A tyrosine on a loop was the landmark of this site on the sporulation initiation phosphotransferase B C-terminal domain-containing protein from Bacillaceae. Beyond it lay strands rich in acidic side chains, and then a helix. All structures and outcomes described here were predicted by computation, and none was measured.

Target sequence: MNNDNKQNDLKIVNILSHSRHDWMNKLQLIKGNLSLEKYDRIKDIIEEIVIEAQQESKLCNLKMPCFASFLLTYNWNNHPIYVEYEVLGDVTVLEHFDERVTQWCSGFLGILNQTVDSTYENHLCITIDTDTTGHETVKFKVDFEGKINHIHHVEEWLHSSEGTKLLPDDFHIDTFELNTTISL

Starting minibinder, 89 residues: MEPISVEELRRYLAEFERTYDATAAAARDLSVEELKATADNFKARAREYRERADLGADSPDGPEAEELVNELARVYRRMRSLYRRKHLQ

Predicted complex (target, then binder):
């Protein structure tokens, strides 16, 4: 009981420290552009911050807390891959997918971490497309840009999904890019 | 395929930066589709230049070529950010 509470308090302090660092960086960027009298740039920066906050709210409102926690904290560690996300469409509740999507993403990023060239800027965008107009299901999309040294290992993982119970509809992969979509 | 020189990479980076600056200045008047098309063009060109660049450890220009292709990818991502900002509004 006391060890669990202490571990939770340490996690909260760490989360608050990362949050403070993030908003301090945004403020320093605004101050720098203000000193240079780049007012149009400041307006763009503020608009970007608002969009980022709205996207975070949309992600959390999907009611996939494990997935949201995984995404929102991923870049806090020194990974060879930088991850960003976007949520498209009206928010819907995806609670029952939380474990499967999190396991798939964790496994996928695991195989990518083992196979990317860490000397390159590797970038992954995850899209949750909740717009089901004209489509029957929510789409989970992955777009990777960087350098993959061992394409066949990633291909094998994508075909098997290592028991994650999510299987891509299709995918494209080469040395410098990977795209795939999963219909949820 | 003929390797791309460091001089060519520097020229293309300068072109990317000029095009980004012009596009960012005009972004409010450009459609989502126009911004996407420009970002997609940068993506395709950055990929081509990376494939053609001699990045080997044995190349005397390898480290500089690698930095230049990474800079090109960074400009592409800034261009994509213009598209994403408008697309997500």
């Amino acid at each position: 009981m006391n060890n669990d509470n202490k571990q939770n308090d340490l996690k909260i302090v760490n989360i608050l420290s990362h949050s403070r660092h993030d908003w301090m960086n945004k403020l320093q960027l605004i101050k720098g552009n203000l000193s240079l009298e780049k007012y149009d740039r400041i307006k763009d920066i503020i608009e970007e911050i608002v969009i980022e906050a709205q996207q975070e709210s949309k992600l959390c409102n999907l009611k996939m807390p494990c997935f949201a926690s995984f995404l929102l904290t991923y870049n806090w560690n020194n990974h060879p891959i930088y991850v960003e996300y976007e949520v498209l469409g009206d928010v819907t509740v995806l609670e029952h997918f939380d474990e499967r999507v999190t396991q798939w993403c964790s496994g996928f990023l695991g195989i990518l971490n083992q196979t990317v060239d860490s000397t390159y800027e590797n970038h992954l965008c995850i899209t949750i497309d909740t717009d089901t107009t004209g489509h029957e299901t929510v789409k989970f999309k992955v777009d990777f840009e960087g350098k993959i040294n061992h394409i066949h290992h990633v291909e094998e993982w994508l075909h098997s999904s290592e028991g994650t119970k999510l299987l891509p509809d299709d995918f494209h992969i080469d040395t410098f890019e990977l795209n795939t979509t999963i219909s949820l | 395929m003929e390797p791309i020189s460091v001089e060519e990479l520097r020229r293309y980076l300068a072109e990317f930066e000029r095009t980004y600056d012009a596009t960012a200045a005009a972004a409010r008047d450009l459609s989502v589709e126009e911004l996407k098309a420009t970002a997609d063009n940068f993506k395709a060109r950055a990929r081509e230049y990376r494939e053609r660049a001699d990045l080997g450890a044995d190349s005397p220009d390898g480290p500089e070529a690698e930095e230049l292709v990474n800079e090109l990818a960074r400009v592409y991502r800034r261009m994509r950010s213009l598209y994403r900002r408008k697309h997500l509004q």

The binder faced the site mainly with its second and third helices. They reached from that tyrosine, target Tyr120, across target Glu145, Glu84 and Glu86 to target Ile51. Each variant was made from, and compared with, the best design so far, called the template. All edits were to the binder.

Changing asparagine 70 to methionine, in the third helix, greatly improved predicted binding. The asparagine had only grazed target Thr119, Tyr120 and Glu121, whereas methionine lay against Tyr120, probably a good partner for a flexible nonpolar chain. Salt bridges also formed from binder Arg50 to target Glu177 and from binder Glu66 to target Lys147, although some packing was lost elsewhere, so the benefit may have been partly indirect. This variant became the template.

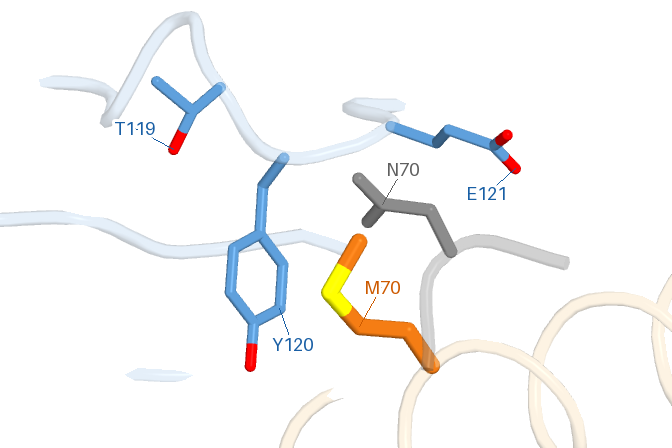
Asparagine 70 (gray) to methionine (orange), with target Thr119, Tyr120 and Glu121 in blue. These views use one predicted model apiece and draw its polar contacts as dashes; some don't hold up in repeat predictions, and the text doesn't count them.

With glutamate 66 to alanine and arginine 85 to methionine, both in the third helix, computed binding went down. Alanine gave up the hydrogen bond and packing with target Tyr120 and the salt bridge to target Lys147. Methionine still rested on target Glu48 and Ile51 but had no charge to pair with the glutamate. Either edit, or both, could have been responsible.

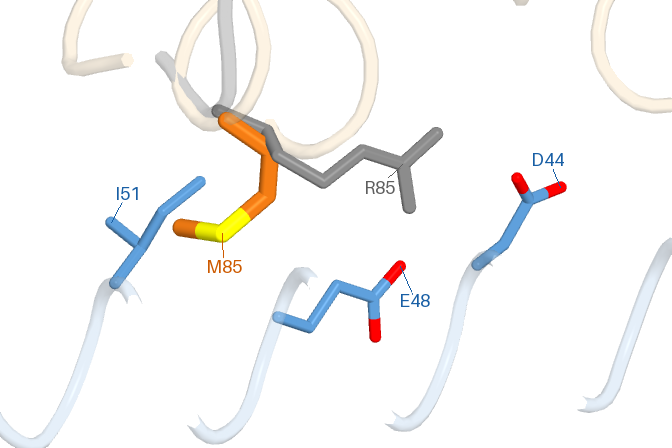
Arginine 85 to methionine, beside target Asp44, Glu48 and Ile51.

Arginine 77 to tyrosine, midway along the third helix, was predicted to weaken binding. Arginine had formed a salt bridge with target Glu121 and a hydrogen bond with target His123. Tyrosine stayed against His123 and hydrogen-bonded to the backbone of target Glu145, which apparently did not make up for the missing charge.

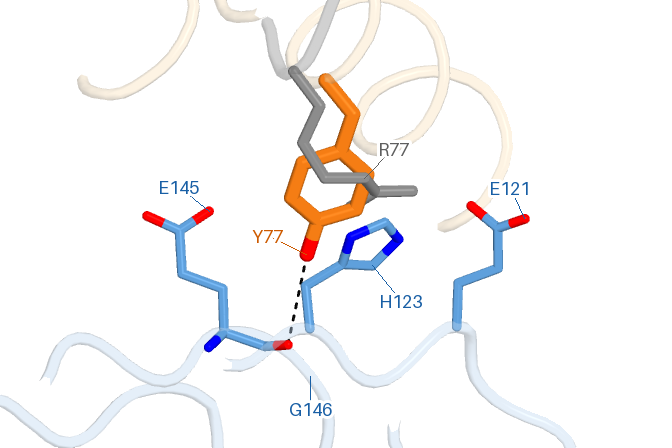
Arginine 77 to tyrosine, among target Glu121, His123, Glu145 and Gly146.

Predicted binding was reduced by arginine 84 to methionine, late in the third helix. A salt bridge to target Glu86 and a hydrogen bond to the backbone of target Tyr85 gave way to simple contact with Glu86. Methionine offered much of arginine's length without its polar tip, suggesting that the tip was what suited this strand.

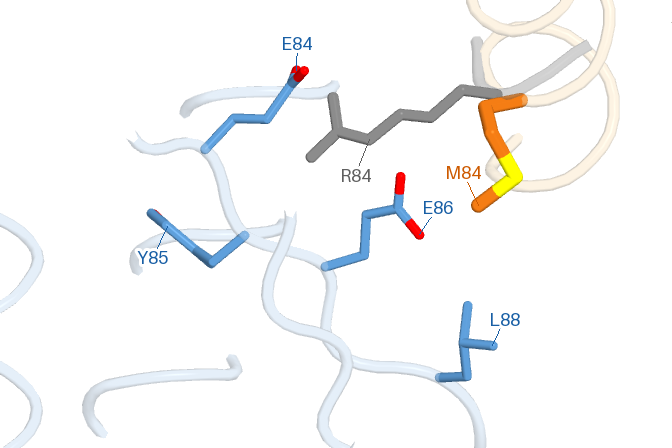
Arginine 84 to methionine, with target Glu84, Tyr85, Glu86 and Leu88.

Trimming leucine 88 to alanine, at the end of the third helix, lowered computed binding. Leucine had spanned target Ile51, Gln55 and Glu86, while alanine reached only Ile51. A lone methyl group probably covered too little of the surface between the target's helix and strand. Binder Arg84 also lost its hydrogen bond to target Tyr85.

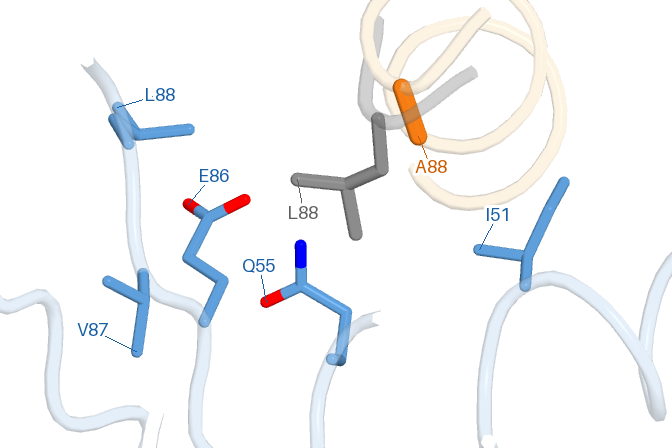
Binder leucine 88 to alanine, facing target Ile51, Gln55, Glu86, Val87 and Leu88.

Methionine 70 to tyrosine reduced predicted binding. The new ring kept contact with target Tyr120 and added a hydrogen bond to the backbone of target Glu121, so the local contacts did not explain the decline. Farther away, binder His87 parted from target Leu88.

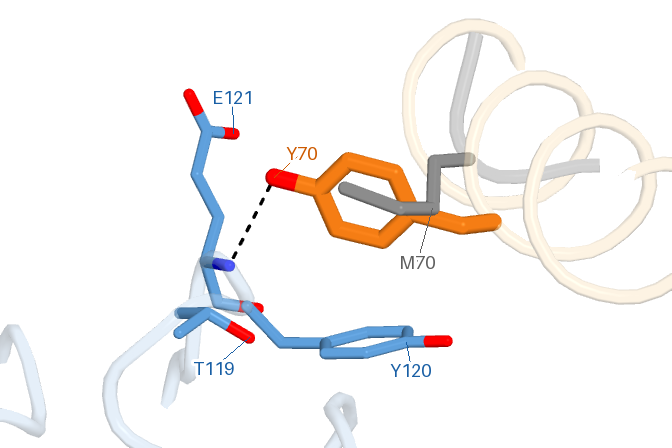
Methionine 70 to tyrosine, next to target Thr119, Tyr120 and Glu121.

In the second helix, arginine 47 to tyrosine was predicted to weaken binding. Tyrosine leaned against target Glu177 where arginine had made a salt bridge, and binder Arg50 lost its own bridge to the same glutamate. Depriving that acidic side chain of positive partners was the likely cost.

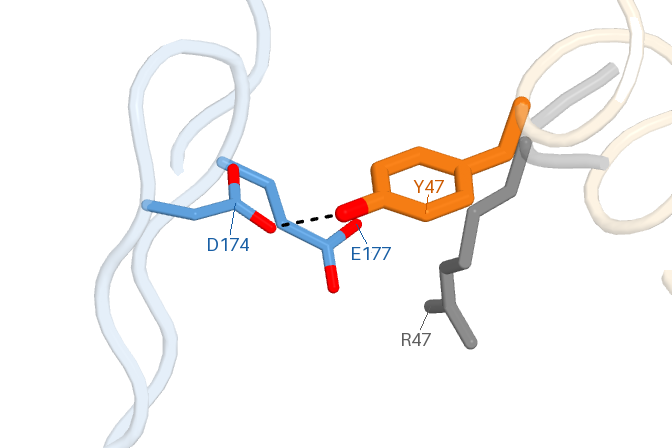
Arginine 47 to tyrosine, near target Asp174 and Glu177.

Pairing arginine 50 to valine, in the second helix, with arginine 85 to histidine sent computed binding down. Valine remained against target Phe176, and histidine against target Glu48 and Ile51, but the respective salt bridges to target Glu177 and Glu48 disappeared. Lost charge pairing was a plausible cause, though the share of each edit could not be separated.

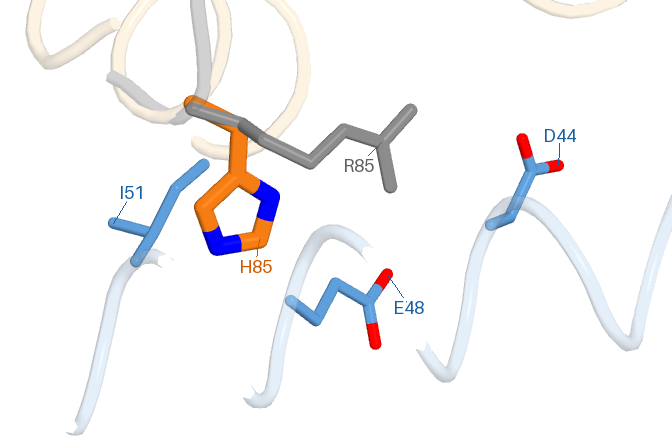
Arginine 85 to histidine, with target Asp44, Glu48 and Ile51.

Leucine 55 to isoleucine, in the second helix, left predicted binding essentially unchanged. Isoleucine settled against target Phe176, which leucine had merely brushed. Exchanging similar nonpolar side chains at the margin of the interface seemed to matter little, and the edit was not carried forward.

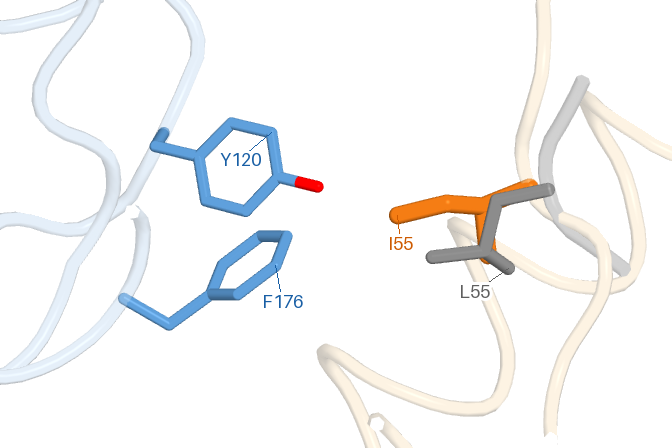
Leucine 55 to isoleucine, beside target Tyr120 and Phe176.

Computed binding went down with arginine 74 to asparagine, in the third helix. The salt bridge to target Glu121 dwindled to a faint contact. Asparagine presumably lacked both the reach and the charge to engage this loop glutamate, and a new bridge from binder Arg77 to target Glu145 did not compensate.

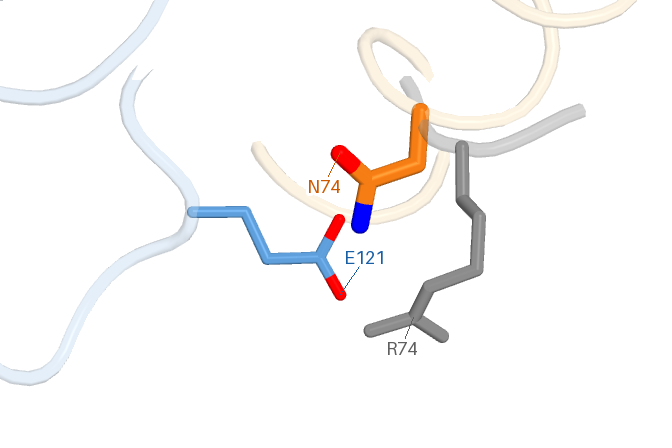
Arginine 74 to asparagine, opposite target Glu121.

Arginine 84 to proline sharply reduced predicted binding. Proline only skimmed target Ile51, Gln55 and Glu86, keeping neither the Glu86 salt bridge nor the hydrogen bond to target Tyr85. Methionine had lost those same bonds at a smaller cost, so proline's tendency to disrupt a helix may have added to the damage.

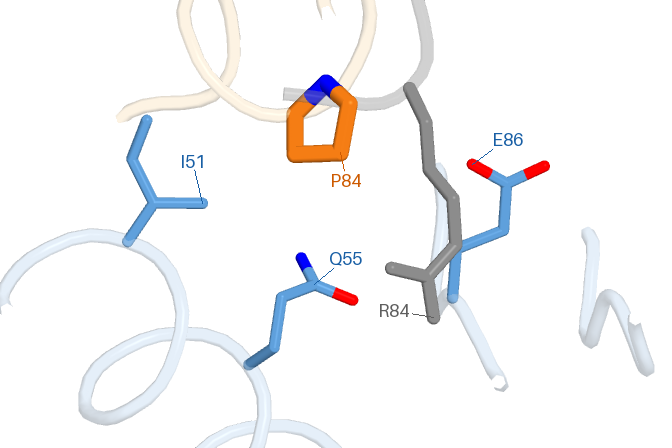
Arginine 84 to proline, with the old binder laid onto the new pose near target Ile51, Gln55 and Glu86.

Enlarging methionine 70 to tryptophan was predicted to weaken binding greatly. Tryptophan touched target Glu121 and Gly146 as well as Tyr120, but binder Glu66 no longer lay against Tyr120, and binder Arg77 lost its hydrogen bond to target His123. Together with the tyrosine variant, this suggested that bulky, rigid rings fitted poorly here even when they added contacts.

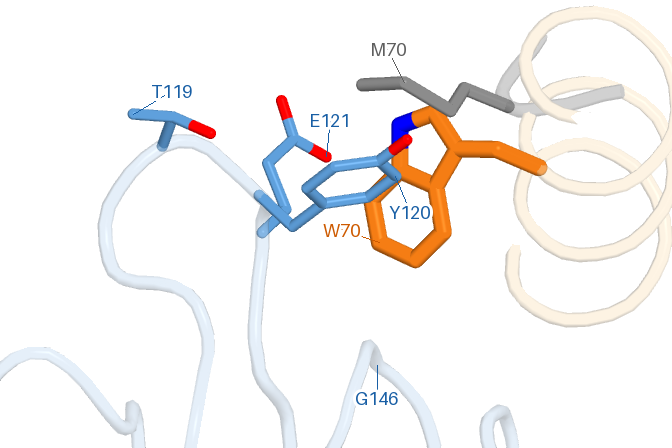
Methionine 70 to tryptophan, among target Thr119, Tyr120, Glu121 and Gly146.

In the first helix, arginine 28 to tyrosine brought computed binding down steeply. Neither side chain held a lasting contact with the target. Elsewhere, binder Glu66 lost its packing against target Tyr120 and binder Arg74 settled against target Glu121, but these shifts did not readily account for so large an effect.

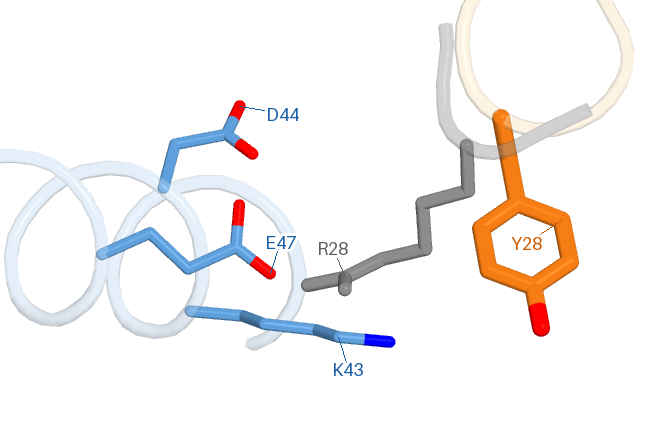
Arginine 28 to tyrosine, shown with target Lys43, Asp44 and Glu47.

Changing leucine 88 to phenylalanine reduced predicted binding. The ring retained contact with target Ile51 and Gln55 but exchanged target Glu86 for target Leu88, which binder His87 ceased to touch. Since alanine had also fared worse, this spot appeared to prefer a side chain of leucine's intermediate size.

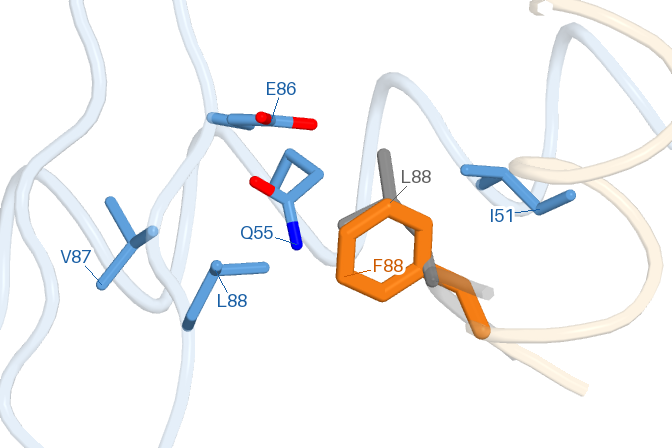
Binder leucine 88 to phenylalanine, with target Ile51, Gln55, Glu86, Val87 and Leu88.

Arginine 77 to asparagine caused a large drop in computed binding. The short side chain made no stable contact, abandoning both target Glu121 and His123. Tyrosine had at least stayed against His123 and had cost less, which implied that reach and charge both contributed at this position.

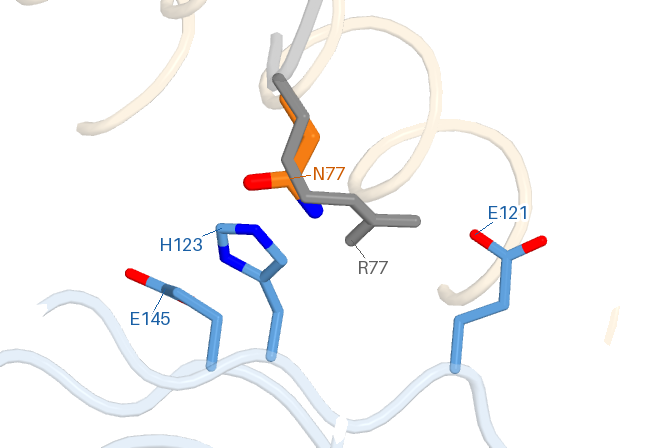
Arginine 77 to asparagine, near target Glu121, His123 and Glu145.

Tyrosine 76 to glutamine, in the third helix, was predicted to strengthen binding. The ring had rested on target Glu145, whereas glutamine made only light contact, and binder Lys43 gained a salt bridge to that glutamate. Removing the ring may have given a charged partner better access to the acid. This variant, which also carried methionine 70, became the template.

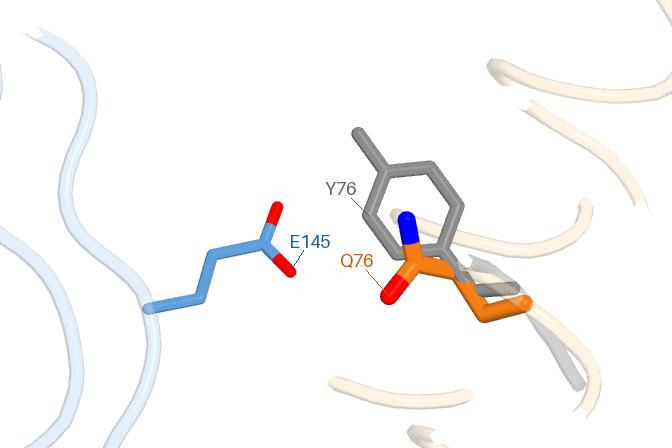
Tyrosine 76 to glutamine, beside target Glu145.

Switching lysine 43 to glutamate, in the binder's second helix, greatly reduced predicted binding. The salt bridge to target Glu145 vanished, the new side chain found no consistent partner, and the binder adopted a different pose. Repulsion from the target's acidic strands was a likely reason.

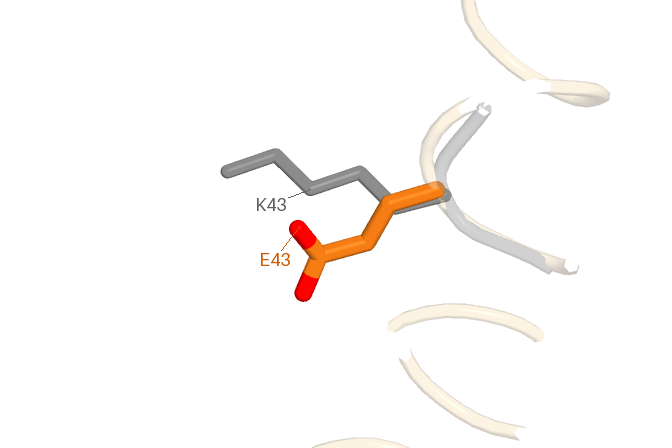
Binder lysine 43 to glutamate, with the old binder laid onto the new pose.

With glutamate 66 to isoleucine and methionine 70 to asparagine, computed binding went up. Isoleucine surrendered the salt bridge to target Lys147 and the hydrogen bond to target Tyr120, but nestled against Thr119 and Tyr120. Asparagine, only loosely engaged in the starting design, now hydrogen-bonded to the backbone of target Thr119 and Glu121 while keeping the Tyr120 contact that methionine had made. Binder Arg47 also gained a bridge to target Asp174, while binder Arg50 lost its bridge to target Glu177. The best residue at 70 thus seemed to depend on its neighbours, although neither edit could be credited alone. Both were kept.

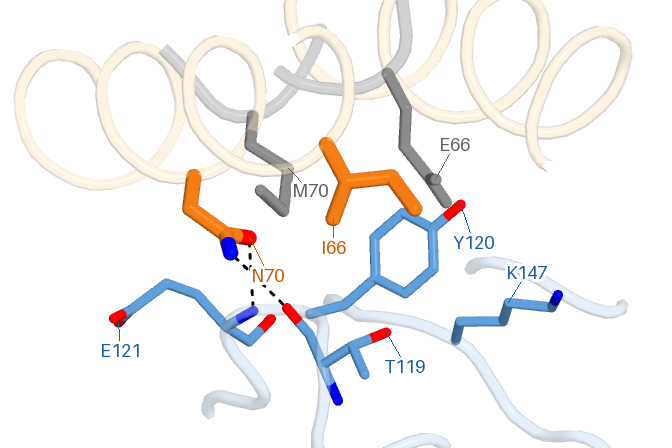
Methionine 70 to asparagine and glutamate 66 to isoleucine, with target Thr119, Tyr120, Glu121 and Lys147.

That variant was the best overall, with a confidently modelled interface and predicted binding greatly improved over the start. Because position 70 had returned to asparagine, its only net edits were glutamate 66 to isoleucine and tyrosine 76 to glutamine.

Final sequence: MEPISVEELRRYLAEFERTYDATAAAARDLSVEELKATADNFKARAREYRERADLGADSPDGPEAIELVNELARVQRRMRSLYRRKHLQ

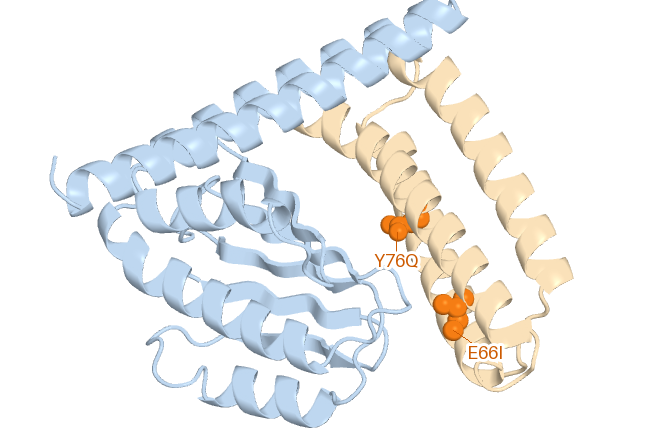
The whole final complex, with the target pale blue, the binder pale orange and the side chains that differ from the start as orange spheres.

Above all, the predictions favored long, positively charged side chains facing the target's acids: binder Lys43 at target Glu145, binder Arg47 at target Glu177, binder Arg74 and Arg77 at target Glu121, and binder Arg84 at target Glu86. Binder Arg50 and Arg85 fitted that pattern but were changed only in paired edits, and binder Arg80 bridged to target Glu84 and Glu145 without being tested. At the target's Tyr120 loop, the preferred binder pair was isoleucine 66 with asparagine 70, while methionine was the best residue tried at 70 when 66 was glutamate. Glutamine was preferred to tyrosine at binder position 76, and leucine at 88 suited the patch around target Ile51 better than a smaller or larger side chain.

The predictions disfavored removing or reversing the binder's positive charges at the interface, placing aromatic rings at 47, 70, 77 or 88, and putting proline in the helix at 84. They also favored keeping arginine over tyrosine at binder position 28, for reasons the contacts left unexplained.